The target is the flagellar biosynthesis repressor FlbT from Alphaproteobacteria.

Target sequence: MSLKFRIPAGEKIIVNGAVLTNTSSKAMHFSLENDASIMRERDILLPEHVKTPFENVYLYVQLMYIEPDNHDAHHKSFQDAAQIAFLSTHDNKERNLVFEVVGLIGEKNYYSALKLLQKYFKSIESKAEESAD

Starting minibinder sequence: QEFDSVKIMELFKGEGFQKIFMLAVFQLNYLSEIELTEKQRKEFKKLLKKVKKAVNKAIKSKKITKEQVEVFEEFIKKAESIL

Every structure here is predicted, and every binding outcome is computed from those structures rather than measured.

## Step 1: K19E

K19E is predicted to weaken binding relative to the starting design. On the binder's second helix, Lys19 hydrogen-bonds to the target's Asn96 and rests against its Phe99. Glutamate is shorter and oppositely charged, so it probably cannot fill the same role, and the variant has no reliable placement on the target.

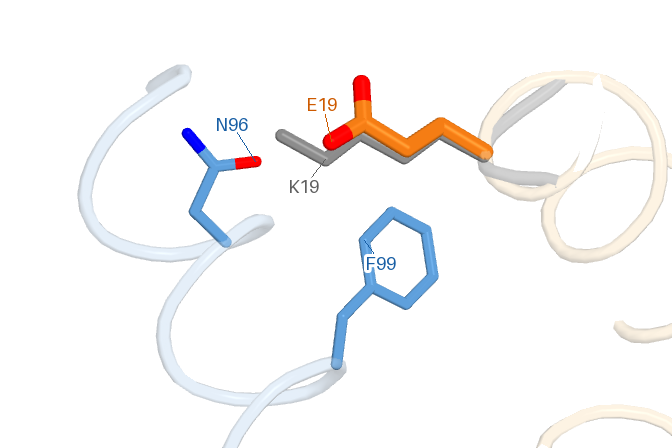
K19E laid onto the earlier design's pose, with the old side chain in gray, the new one in orange and target residues Asn96 and Phe99 in blue. In every panel, a dashed line is a polar contact in that particular model; the text goes by what most predictions agree on, which may be fewer bonds.

## Step 2: Q27A

With Q27A, predicted binding is weaker than for the starting design. Gln27, on the binder's second helix, only grazes the target's Leu87, yet trimming it to alanine leaves the binding mode uncertain. So light a contact does not fully explain the loss.

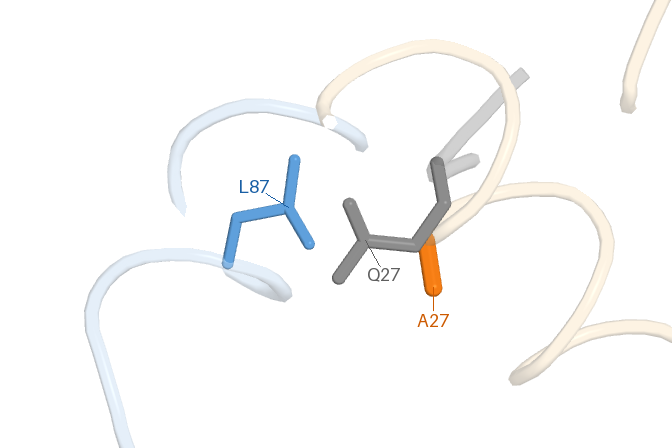
Q27A on the binder, with target residue Leu87.

## Step 3: M22W

M22W is predicted to weaken binding, so the starting design remains the running best. Met22 on the binder's second helix lies against the target's Phe99. The tryptophan variant cannot be placed with confidence, perhaps because a large, rigid ring does not fit where flexible methionine does.

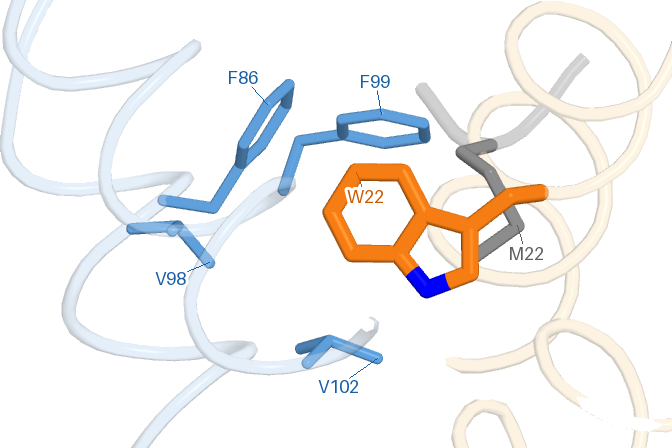
M22W among target residues Phe86, Val98, Phe99 and Val102.

## Step 4: E2K

E2K is predicted to strengthen binding and is carried forward in the running best. Glu2, in the loop at the binder's N-terminus, has no lasting contact with the target, whereas Lys2 forms a salt bridge with the target's Asp80. The likely benefit is that an acidic spot on FlbT now meets a positive charge.

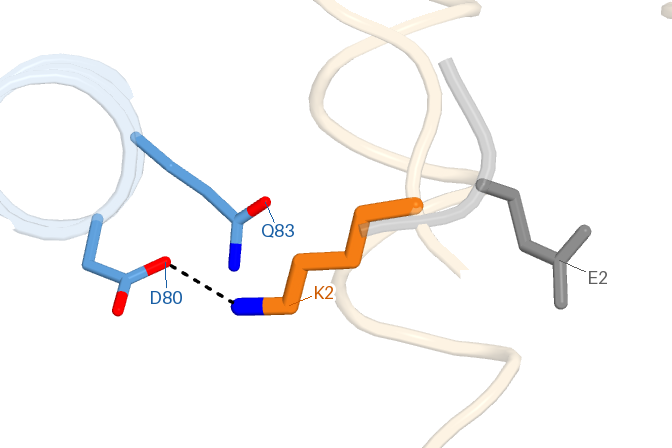
E2K with target residues Asp80 and Gln83.

## Step 5: Q27A

Made on the design carrying E2K, Q27A is predicted to weaken binding greatly. Here the binder's Gln27 sits against the target's Leu87, and the alanine variant has no dependable bound arrangement. Although glutamine has a polar tip, its methylene groups can cover a hydrophobic neighbour that alanine may be too short to reach.

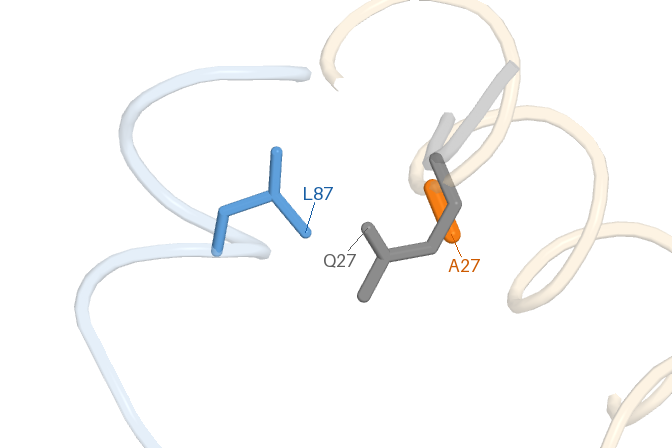
Q27A in the design carrying E2K, with target residue Leu87.

## Step 6: M9Y + K52E

Together, M9Y + K52E are predicted to strengthen binding, and both join the running best. Met9 on the binder's first helix contacts the target's Phe99 and Val102. Tyr9 keeps those partners, extends to the target's Gly103 and hydrogen-bonds to the backbone of Phe99. Glycine leaves room on a helix surface, which may suit a flat ring with a hydroxyl group.

Nearby, binder Glu10 gains contact with target Gly106, while binder Val6 loses contact with target Val102. Position 52, on the binder's third helix, has no steady partner on the target before or after. The contacts suggest that Tyr9 matters more, but the two changes are not tested separately.

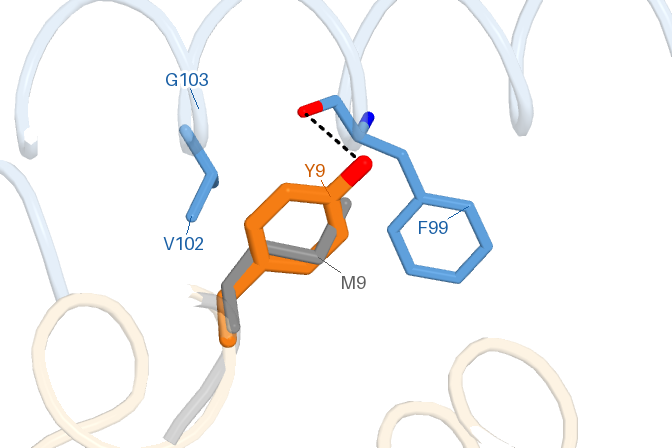
M9Y with target residues Phe99, Val102 and Gly103.

## Step 7: F26M

F26M sharply weakens predicted binding and is dropped. From the binder's second helix, Phe26 nestles against the target's Gln83, Phe86 and Val98. With methionine there, no convincing complex emerges, which suggests that hydrophobic character alone is not enough and the site needs the breadth of an aromatic ring.

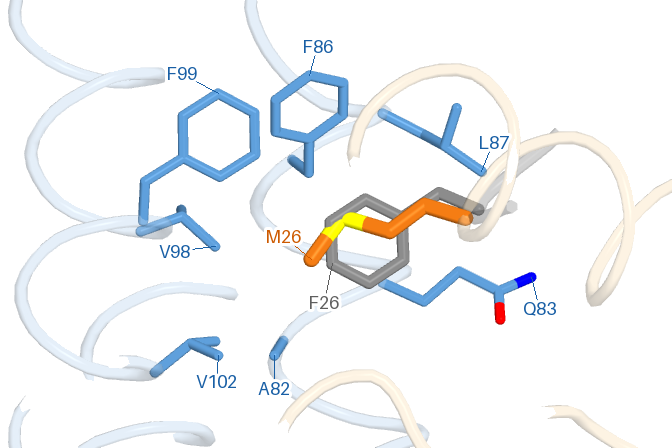
F26M among target residues including Gln83, Phe86, Val98 and Phe99.

## Step 8: E10R

E10R is predicted to leave binding about the same, and the running best keeps Glu10. On the binder's first helix, both side chains lie against the target's Gly106, and arginine adds a hydrogen bond to that residue's backbone. A surface hydrogen bond competes with water, which may be why this one brings no clear gain.

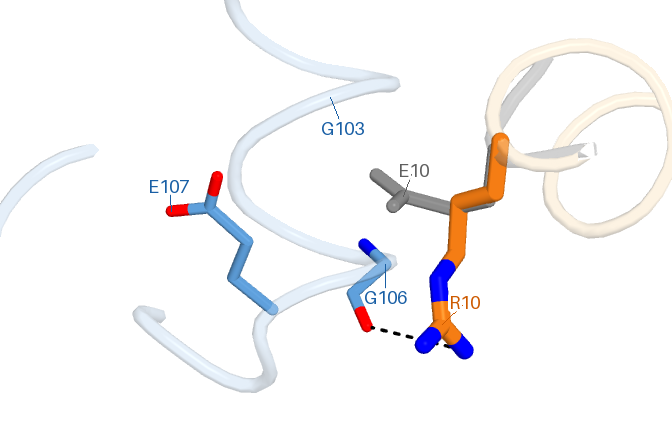
E10R with target residues Gly103, Gly106 and Glu107.

## Step 9: D4P

D4P is predicted to weaken binding substantially. Asp4, in the loop leading into the binder's first helix, only brushes the target's His75 and Gln79. Proline keeps a faint touch on Gln79, but binder Val6 loses its contact with target Ile105. Proline restricts the backbone, so it may disturb how the start of the helix sits on FlbT.

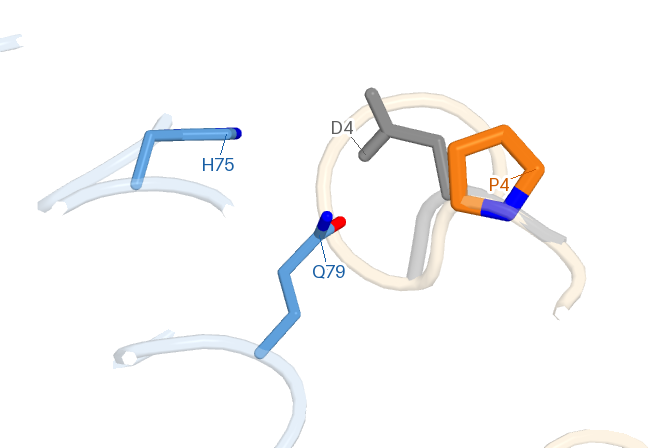
D4P with target residues His75 and Gln79.

## Step 10: V6I + F17Y

For V6I + F17Y, the prediction is much weaker binding, and neither change is kept. Val6 on the binder's first helix fits against the target's His75, Phe78 and Ile105, while Phe17 on the binder's second helix makes no sustained target contact. The variant has no well-defined position on FlbT. Isoleucine might crowd a snug site, or the new hydroxyl might disturb the binder's own fold, but this step cannot tell the two apart.

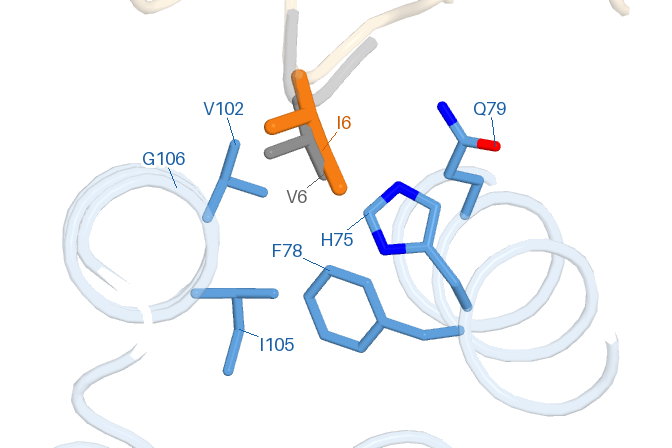
V6I among target residues including His75, Phe78 and Ile105.

## Step 11: K19M

K19M is predicted to weaken binding by a wide margin. Methionine resembles the hydrocarbon stem that binder Lys19 lays against target Phe99, but it lacks the amino group that bonds to target Asn96. The variant cannot be reliably positioned, suggesting that the polar tip is an important part of what lysine offers.

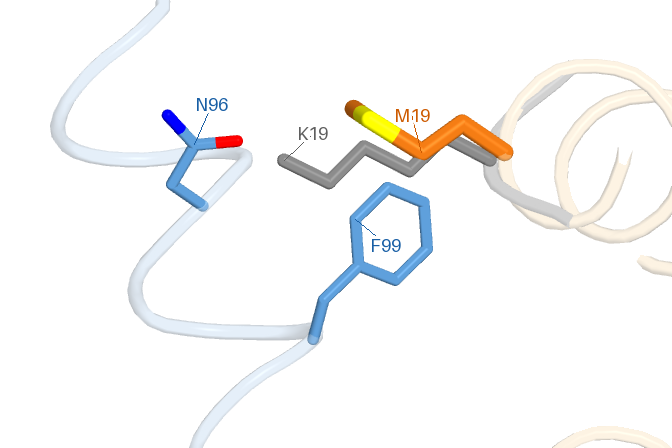
K19M with target residues Asn96 and Phe99.

## Step 12: D4N + N29H

The pair D4N + N29H greatly weakens predicted binding and is set aside. In the running best, binder Asp4 skims the target's His75 and Gln79, and Asn29 on the binder's second helix just reaches the target's Gln83. With both replaced, the bound arrangement is uncertain. These marginal contacts do not explain so large a loss or show which change causes it.

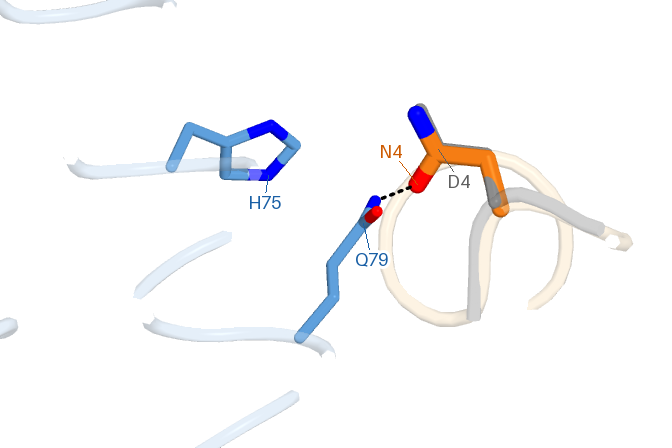
D4N from the paired change, with target residues His75 and Gln79.

## Step 13: L23H

L23H is predicted to strengthen binding greatly, and it joins E2K + M9Y + K52E in the running best. On the binder's second helix, His23 leans on the target's Phe86, as leucine does. The new contacts appear elsewhere: binder Ser5 hydrogen-bonds to target Gln79, and binder Phe26 adds contacts with the target's Ala82 and Phe99. One reading is that a flat ring in place of a branched side chain lets the binder seat itself more closely.

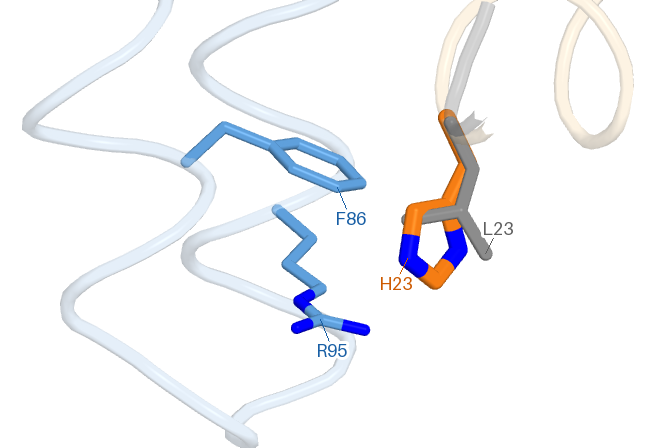
L23H with target residues Phe86 and Arg95.

## Step 14: F26L

With F26L, binding is predicted to weaken sharply. Binder Phe26 now touches the target's Ala82, Gln83, Phe86, Val98 and Phe99, whereas leucine reaches only Gln83 and Phe86. As with methionine, a smaller nonaromatic side chain seems unable to span this largely hydrophobic patch.

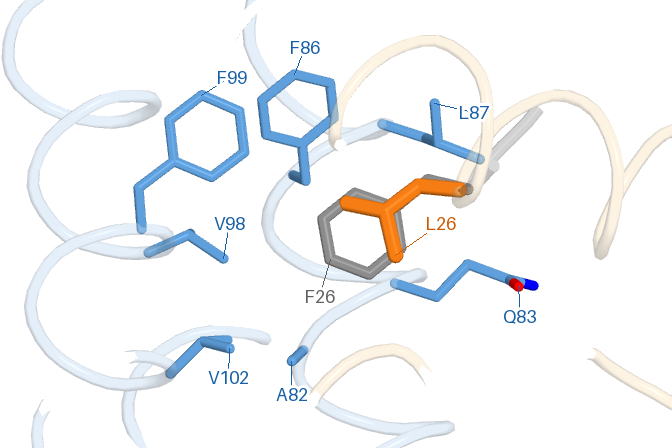
F26L among target residues including Ala82, Gln83, Phe86, Val98 and Phe99.

## Step 15: K19V

K19V is predicted to weaken binding severely. The binder's Val19 still meets target Phe99, but the hydrogen bond to target Asn96 is gone, and a new contact between binder Tyr30 and target Gln83 does not compensate. Together with the glutamate and methionine variants, this suggests that position 19 needs both length and a hydrogen-bond donor.

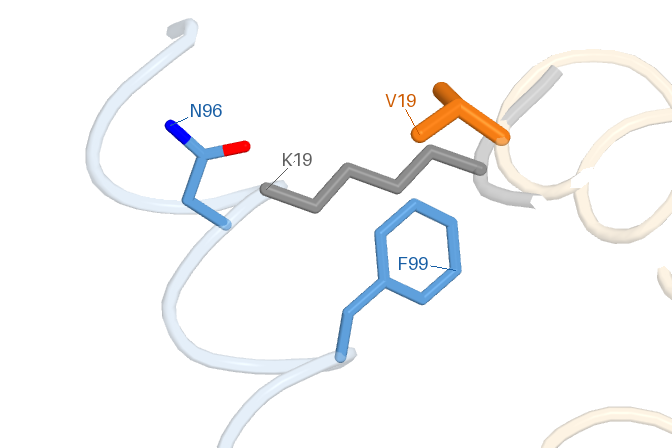
K19V with target residues Asn96 and Phe99.

## Step 16: Y30F

Y30F makes little difference to predicted binding, so Tyr30 stays in the running best. At this position on the binder's second helix, either ring rests on the target's Leu87. The ring appears to supply the contact, with little help from the hydroxyl.

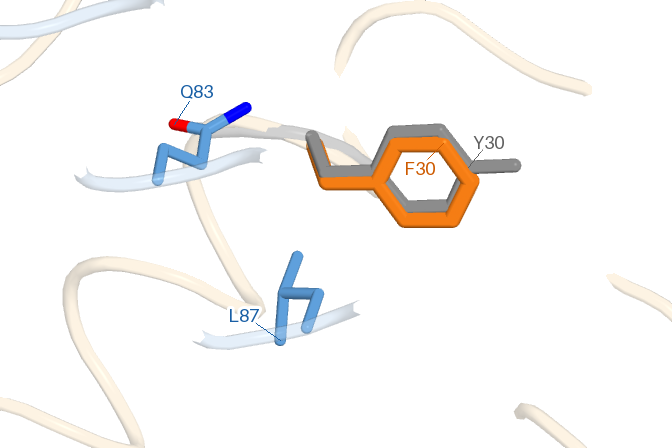
Y30F with target residues Gln83 and Leu87.

## Step 17: K19L + H23W

K19L + H23W is predicted to weaken binding greatly. Binder Leu19 keeps contact with target Phe99 but loses the hydrogen bond to target Asn96. Binder Trp23 stays against the target's Phe86 and also reaches its Arg95, while the bond from binder Ser5 to target Gln79 disappears. The loss matches the other replacements of Lys19, though the effect of tryptophan alone is unknown.

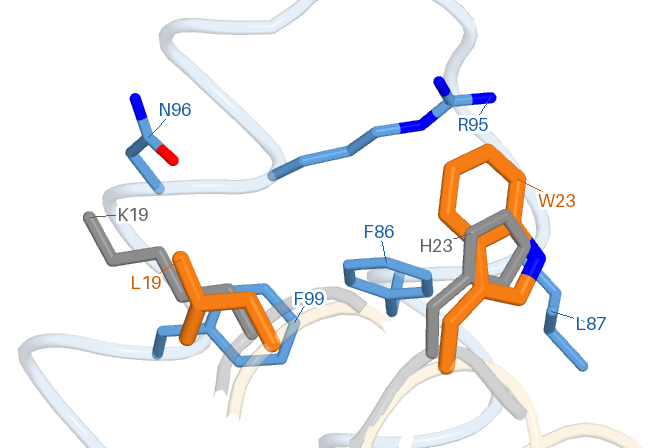
K19L + H23W with target residues including Phe86, Arg95, Asn96 and Phe99.

## Step 18: D4N

On its own, D4N is predicted to leave binding essentially unchanged, and it is not adopted. Like aspartate, the binder's Asn4 only grazes the target's His75 and Gln79. The hydrogen bond from binder Ser5 to target Gln79 is lost at no clear cost, so it is probably dispensable. The result also points to N29H, or the combination, as the problem in step 12, although that design lacks His23.

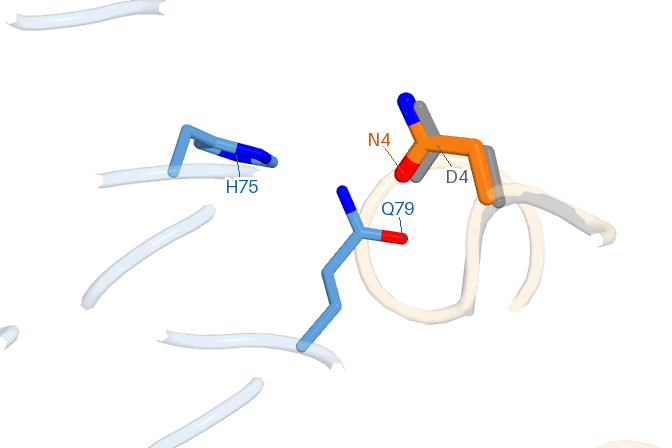
D4N as a single change, with target residues His75 and Gln79.

## What FlbT wants from a binder

The best design overall comes from step 13 and carries E2K + M9Y + L23H + K52E. Its interface is modelled with confidence, and it is predicted to bind far more strongly than the starting design.

Final sequence: QKFDSVKIYELFKGEGFQKIFMHAVFQLNYLSEIELTEKQRKEFKKLLKKVEKAVNKAIKSKKITKEQVEVFEEFIKKAESIL

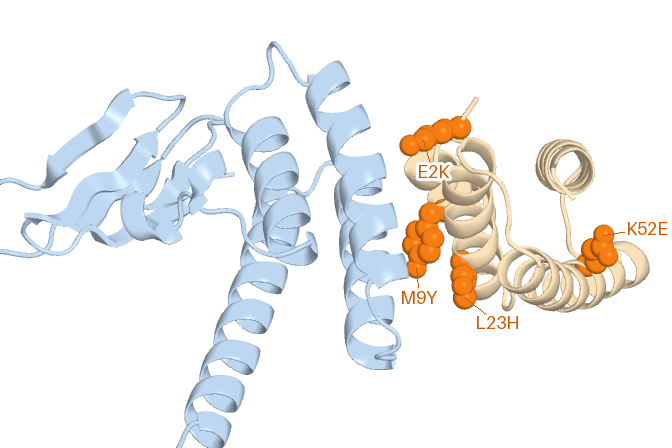
The whole final complex, with the target in pale blue, the binder in pale orange and the side chains that differ from the start as orange spheres.

The predictions favor a binder that covers the hydrophobic helical surface around the target's Phe86 and Phe99 with side chains of well-matched shape. On the binder's second helix, that means phenylalanine at 26, histidine over leucine at 23, methionine over tryptophan at 22 and glutamine over alanine at 27. Tyrosine and phenylalanine serve about equally at 30. On the first helix, the favored design has Val6 and Tyr9, though each position is tested only in a paired change.

Around this core, the predictions favor binder Lys19 reaching across target Phe99 to Asn96, and binder Lys2 pairing with target Asp80. Binder Lys13 also forms a salt bridge with target Glu107, but is never varied. The binder tolerates arginine at 10 and asparagine at 4 without a clear gain.

The changes to avoid, by these predictions, are an acidic or hydrophobic residue at binder position 19, a smaller nonaromatic one at 26, tryptophan at 22, alanine at 27 and proline at 4, along with the pairs V6I + F17Y and D4N + N29H.